How does a small helical protein grip a surface crowded with charge? This site on the DUF2442 domain-containing protein from Aggregatilinea mixes acidic and aromatic side chains, with a basic stretch near the N-terminus. Water already solvates the charges well, so a binder must compensate for whatever water it displaces. All structures and binding outcomes here are predictions, with no experimental measurements behind them.

Target sequence: MIGRIKKRDEPVAVDLSNGRVAITLRDGRIVSMPISFFTWLDKATPEQQANFEIYPDEIFWPDLEDGIDMYAFITGTWAKKRNVSEVG

Starting minibinder, 91 residues: NRHILAILERQIRVLQQYVSQHNNPRLQKKYDYLFLLFQRIRVVINEMEDNEDDEEMLEQMVEHYRKILQSIIQYIRQQGGDDEELIRVLQ

Folding the sequences together gives this model.
Amino acid sequence: MIGRIKKRDEPVAVDLSNGRVAITLRDGRIVSMPISFFTWLDKATPEQQANFEIYPDEIFWPDLEDGIDMYAFITGTWAKKRNVSEVG
Amino acid sequence: NRHILAILERQIRVLQQYVSQHNNPRLQKKYDYLFLLFQRIRVVINEMEDNEDDEEMLEQMVEHYRKILQSIIQYIRQQGGDDEELIRVLQ
Repeated sequence: MIGRIKKRDEPVAVDLSNGRVAITLRDGRIVSMPISFFTWLDKATPEQQANFEIYPDEIFWPDLEDGIDMYAFITGTWAKKRNVSEVG
Repeated sequence: NRHILAILERQIRVLQQYVSQHNNPRLQKKYDYLFLLFQRIRVVINEMEDNEDDEEMLEQMVEHYRKILQSIIQYIRQQGGDDEELIRVLQ
């Protein structure tokens, strides 16, 4: 875990059309990535993709038990997967 | 807020012990996600200022953590491996 986002960066909407994950931020900016970057999401059914929850720091997909970290999404600082103690 | 962090730390430690003693990849994945949420909460608690926006953010993050924790508890119960003491500490 590398940091926290500001109020202006909080997500307010998610659009998965056109092969991209487009997230609208509180200040009106839209940040997007190809959905293929999130292979776990890309391979899901449309119904599973549509079932997301917006949290201040994350978009979470309950059916997939995975999510998109907003800090990493905005900054491009995706953490490598290691053990759970890495951030400690 | 420091008392919130202490509660979550205890839950994480108890759950980590349980998960480490069971060879269950699905349970491990669920725990890894809960731990990630805990780490995010810890960062917010350590950095937050005394204002309404930070309090609202923390409240929503803790709500999310608790929903995931309840999902893990239910999964453990379904596996027939629940311990009354374990469940009581986690709740």

The binder presents helices 2 and 3. Helix 2 faces the target's acidic E58, E65 and D69, while helix 3 runs from the target's R4 and K7 to its Y55 and F60. Each round edits the best design so far, called the incumbent. Residues belong to the binder unless identified as the target's.

Round 1 combines K30→H and R40→Y on helix 2. In terms of predicted binding, the pair is a large step backward from the starting design. K30 forms a salt bridge with target E65, and R40 with target E58 and D69. Histidine is mostly neutral and tyrosine uncharged, so lost charge pairing is a plausible cause. The variant cannot be placed reliably on the target, however, and neither edit can be blamed alone.

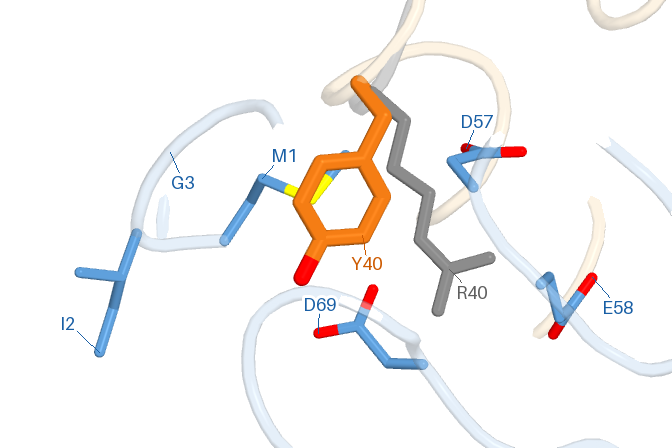
R40→Y laid onto the earlier design's pose near target D57, E58 and D69, with the old side chain gray, the new one orange and target residues blue. Here and below, any dashes link polar atoms that lie close in one sampled model; the text follows the consensus of the predictions, so the two can differ.

Round 2 tries R40→Q; relative to the incumbent, predicted binding deteriorates. Arginine lies against target D69 and pairs with target E58 and D69, whereas glutamine keeps only a hydrogen bond to the latter. A neutral amide can donate to a carboxylate, but it apparently cannot replace the reach and charge of arginine.

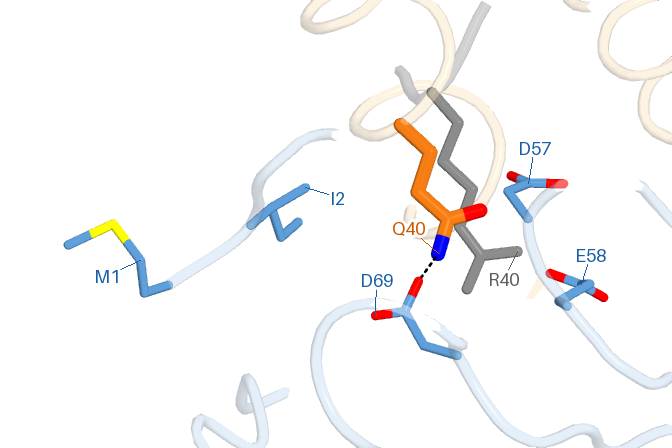
R40→Q beside target D57, E58 and D69.

Round 3 joins F35→L on helix 2 with H64→N on helix 3, and this variant is predicted to bind far worse. F35 has no lasting contact with the target, while H64 rests against target Y55 and F60. That makes the missing histidine ring the likelier culprit, though the edits are not separated and the variant has no dependable pose.

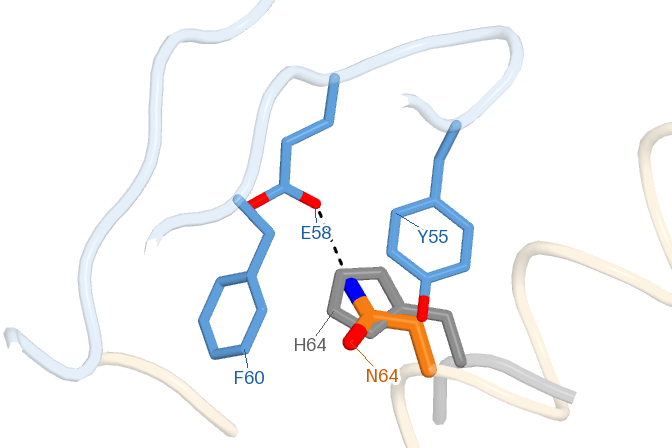
H64→N beside target Y55, E58 and F60.

Round 4 makes H64→Y and K67→Y on helix 3. As modelled, the mutant looks like a large step backward. Besides replacing the histidine that meets the target's aromatic rings, it removes a lysine that pairs with target E53 and hydrogen-bonds to target Y55. The bulky tyrosines may crowd this patch, but their placement is too uncertain to tell.

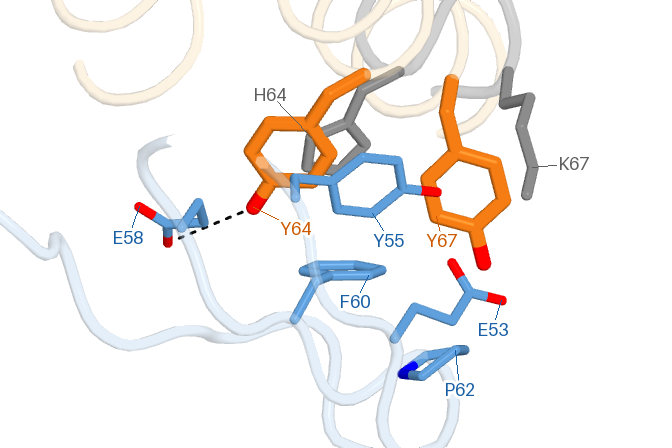
H64→Y and K67→Y near target E53, Y55, E58 and F60.

Round 5 tests M48→H in a binder loop, and the prediction is a setback. Methionine only grazes target R4, and histidine makes no consistent contact. Elsewhere, R40 gains a salt bridge to target D57. These changes do not readily explain the decline.

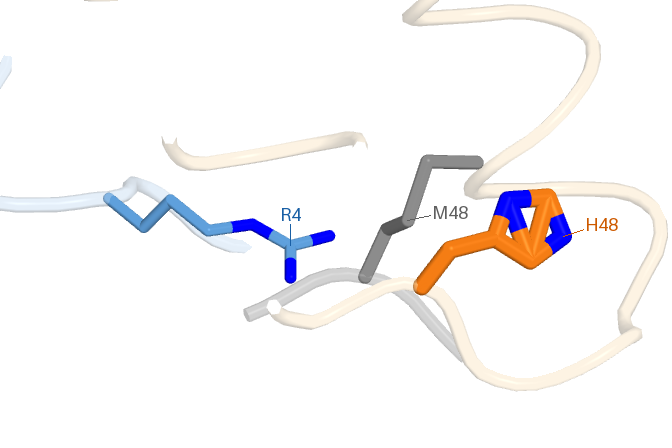
M48→H near target R4.

Round 6 pairs Q39→L on helix 2 with I68→Q on helix 3. For predicted binding, this is an improvement over the incumbent. Q39 has no steady partner, but leucine settles against target I2, a natural match of nonpolar side chains. Q68 preserves the packing that isoleucine makes against target F60.

Target E58 also gains packing from R40 and a hydrogen bond from H64. The benefit could come from the leucine, from these indirect changes, or both, so neither edit earns sole credit. Both are carried forward.

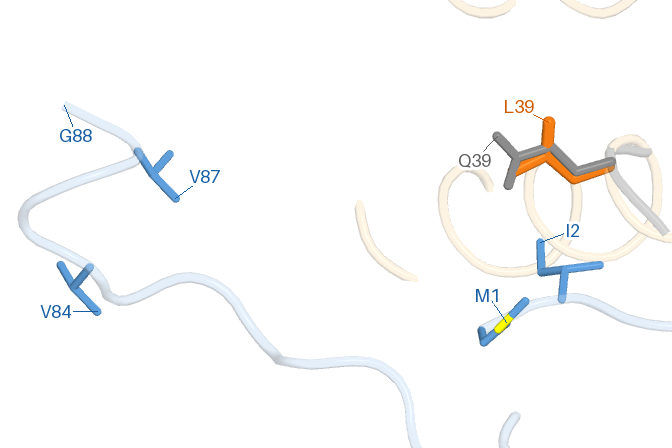
Q39→L near target M1, I2, V84 and V87.

Round 7 brings D53→N and H64→V to helix 3; computed binding deteriorates sharply. In the incumbent, D53 lies against target K7, while H64 packs with target Y55 and F60 and hydrogen-bonds to target Y55 and E58. Valine offers neither a flat ring nor a polar group. No trustworthy pose emerges, and once again a second edit clouds the case against changing H64.

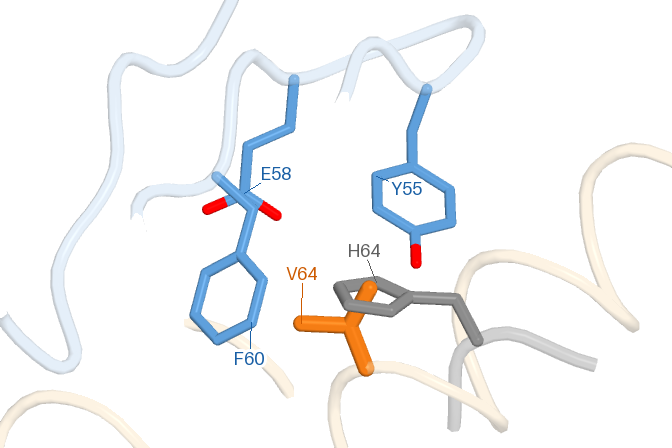
H64→V beside target Y55, E58 and F60.

Round 8 makes Y33→F on helix 2, and the variant is expected to bind far worse. The ring still sits against target E58 and F60, but without the hydroxyl its hydrogen bond to target E58 disappears. K29 also loses a hydrogen bond to the backbone of target L64, and K30 and R40 lose packing against target E65 and E58, respectively. The likely lesson is that covering a carboxylate is costly unless the covering group also supplies a hydrogen bond.

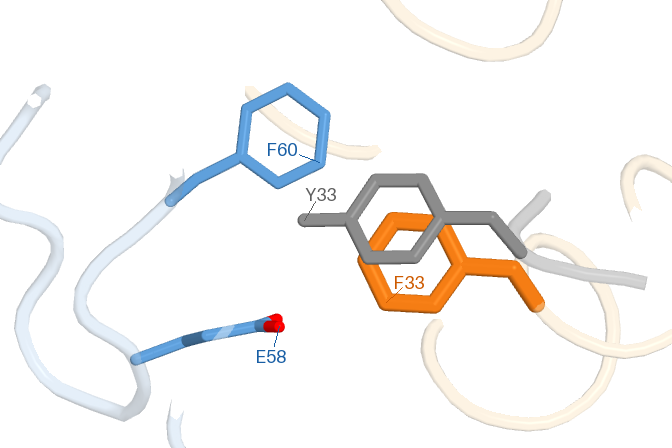
Y33→F beside target E58 and F60.

Round 9 introduces M57→W on helix 3, which looks like a step backward in the prediction. Methionine contacts target P56, while tryptophan spreads across target R4, I5, P56 and D57. D53 gains a salt bridge to target K7, but M61 loses contact with target D57. Perhaps the large ring disturbs its neighbour's fit; touching more of the target is no guarantee of a better design.

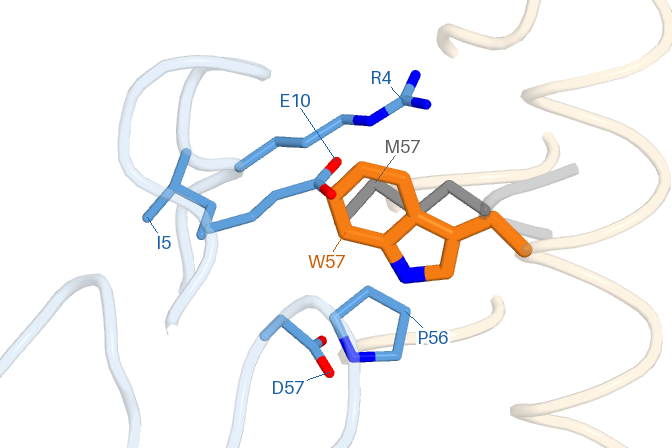
M57→W among target R4, I5, P56 and D57.

Round 10 tests K30→E on helix 2, a large predicted setback. Lysine lies along target E65 and forms a salt bridge with it. Glutamate would put like charges together, and the variant finds no convincing pose. Because this edit comes alone, it supports a role for K30 that round 1 could only suggest.

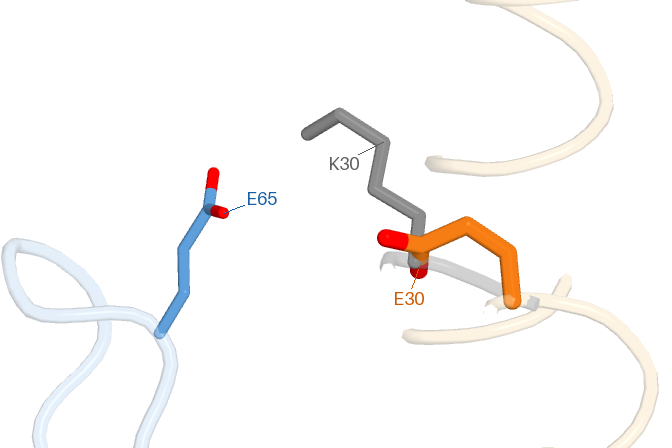
K30→E near target E65.

Round 11 applies K67→E on helix 3. In terms of predicted binding, it is neither a gain nor a loss. Although K67 pairs with target E53 in the starting design, it has no stable contact in this incumbent, and glutamate merely brushes target Y55. Charge reversal seems tolerable where no salt bridge is at stake. The incumbent keeps lysine.

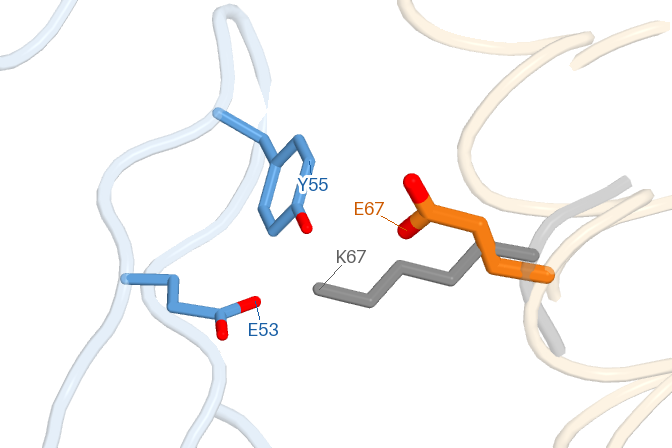
K67→E near target E53 and Y55.

Round 12 tries E47→M on helix 2; predicted binding stays about the same. A glancing contact with target R4 becomes fuller packing, and V43 now meets target G3. The added packing may be offset by losing a negative charge near arginine. The edit is not kept.

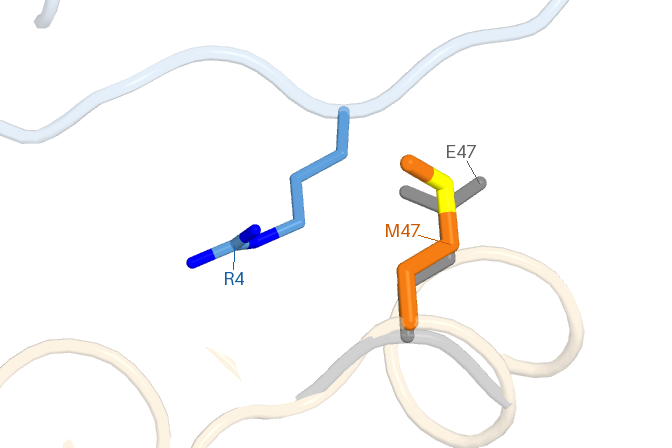
E47→M beside target R4.

Round 13 combines R40→T and V44→Q on helix 2, giving a variant predicted to bind worse. R40 packs against target I2, E58 and D69 and forms salt bridges with those acids, whereas the short threonine scarcely reaches target I2, D57 and D69. Position 44 only skims target R4 with either side chain. Y33 also trades packing on target E58 for target D66, and new contacts from V43 and E47 to the target's N-terminal stretch evidently do not compensate.

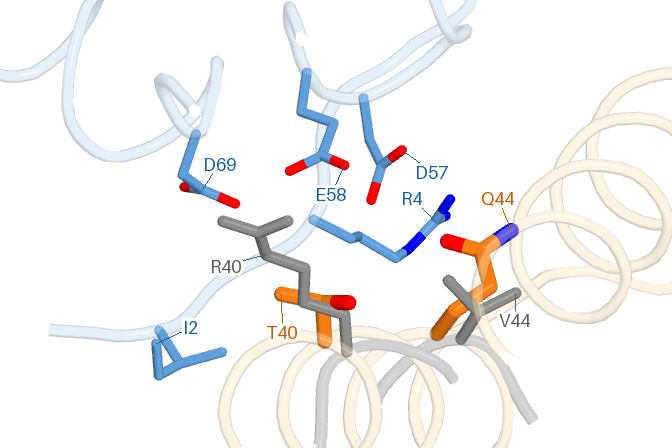
R40→T and V44→Q near target I2, R4, D57, E58 and D69.

Round 14 makes D54→N on helix 3. The modelled mutant looks like a major step backward. Aspartate forms a salt bridge with target R4, while asparagine holds no steady contact, and L39 loses its packing against target I2. Since the side chains are nearly the same size, charge is the probable difference. The salt bridge may help hold the target's N-terminal stretch against the binder.

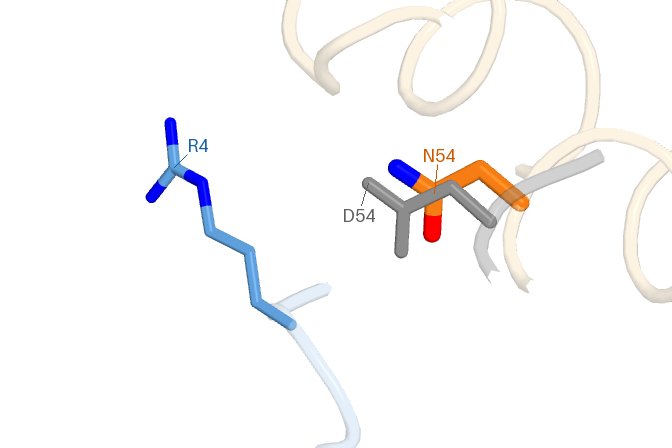
D54→N near target R4.

Round 15 takes R40→T by itself, and it is a predicted setback. As in round 13, the salt bridges to target E58 and D69 give way to faint contacts, and Y33 shifts its packing from target E58 to target D66. The threonine is therefore sufficient to produce a decline without V44→Q.

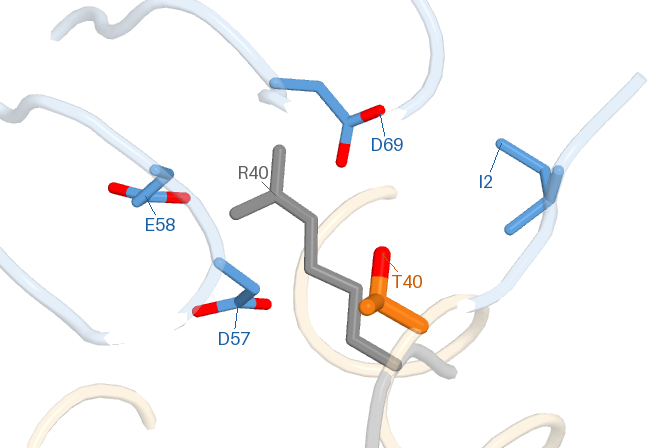
R40→T near target I2, D57, E58 and D69.

Round 16 places L37→R on helix 2. In computed binding, it improves on the incumbent. Leucine hardly reaches target E58. Arginine packs against target E58 and D69, forms salt bridges with target D57 and D69, and hydrogen-bonds to the backbone of target D57. A long, positive side chain with several donors seems well suited to this acidic cluster.

The binder also shifts on the target. K29 pairs with target D66 and Y33 meets target G67, while R40 lets go of target E58 and K30 loses its packing against target E65. The gain may thus reflect the whole rearrangement. R37 is carried forward.

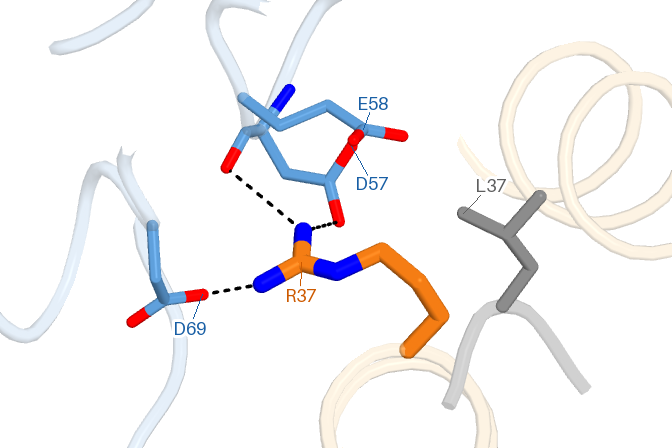
L37→R among target D57, E58 and D69.

Round 17 couples D32→L with R40→P on helix 2; predicted binding falls steeply. D32 loses its packing and salt bridge with target R82. Position 40 loses its salt bridge with target D69 and its packing against target D69 and Y71. Neither replacement finds a lasting partner, and the pose moves, separating K29 from target D66. Proline lacks a backbone NH and may distort the helix, but its share of the damage cannot be isolated.

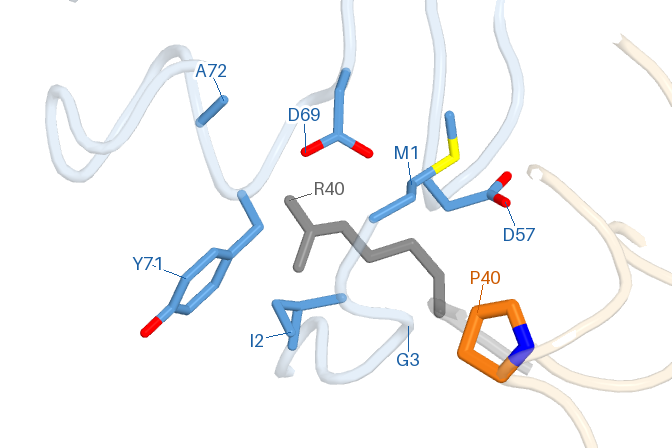
R40→P near target D57, D69, Y71 and A72.

Round 18 makes L36→I on helix 2, and this variant is predicted to bind much worse. Leucine packs against target D69, which isoleucine only grazes. The two are isomers, but isoleucine branches closer to the backbone and favors helices less. Shape probably matters here, although so small a contact change does not fully explain so large a loss.

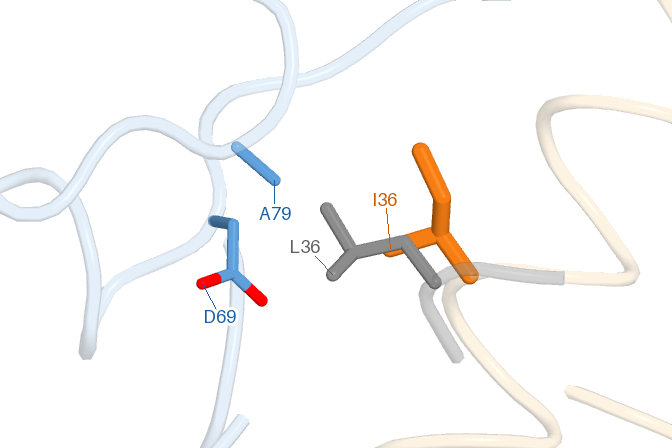
L36→I near target D69 and A79.

Round 19 tests Y33→H on helix 2, which looks like an improvement as modelled. Histidine keeps the hydrogen bond to target E58 and the packing against target E58 and F60, giving up contact with target G67. Elsewhere, M57 gains target I5 and K6 and M61 gains target P56, while F35 and R37 lose packing against target R82 and D69, respectively.

Compare round 8: tyrosine and histidine can both donate a hydrogen bond, and phenylalanine cannot. The smaller histidine may additionally let helix 3 settle closer. H33 is kept.

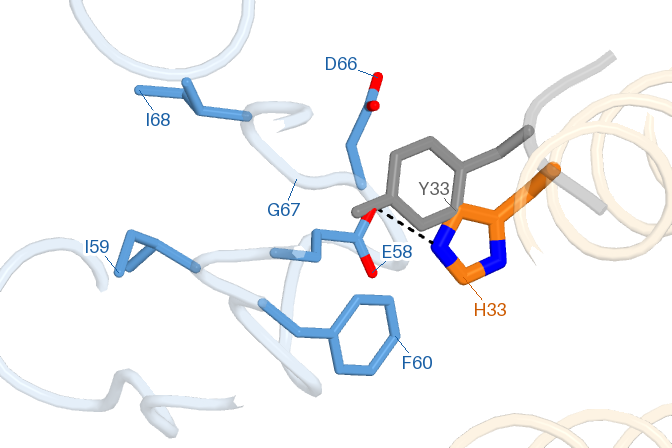
Y33→H among target E58, F60, D66 and G67.

The best design overall carries Y33→H, L37→R, Q39→L and I68→Q. It is predicted to bind far better than the starting design, and its interface is modelled with confidence.

Final sequence: NRHILAILERQIRVLQQYVSQHNNPRLQKKYDHLFLRFLRIRVVINEMEDNEDDEEMLEQMVEHYRKQLQSIIQYIRQQGGDDEELIRVLQ

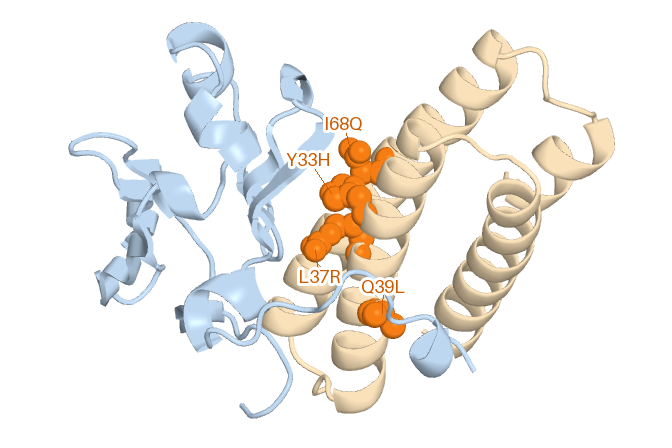
The final complex, with the target pale blue, the binder pale orange and side chains that differ from the start as orange spheres.

What, then, does this target want? On helix 2, the predictions favor long, positive side chains facing its acids: K30 at target E65, R37 at target D57, E58 and D69, and R40 at target D69. R26 and K29 extend this pattern, though neither is tested. Position 33 does best with a ring that can hydrogen-bond to target E58, and position 36 prefers leucine to isoleucine. L39 and Q68 are supported only as a pair, and L39 ends up against target E86 rather than target I2.

On helix 3, the predictions favor a negative D54 facing target R4, and flexible methionine over tryptophan at 57. H64, which combines aromatic packing with a hydrogen bond to target E58, appears worth keeping, though it is never changed alone. Positions 47 and 67 tolerate the single edits tried there. The changes to avoid are neutralizing or reversing the charges at 30, 40 and 54, removing the donor at 33, and probably placing proline within a binding helix.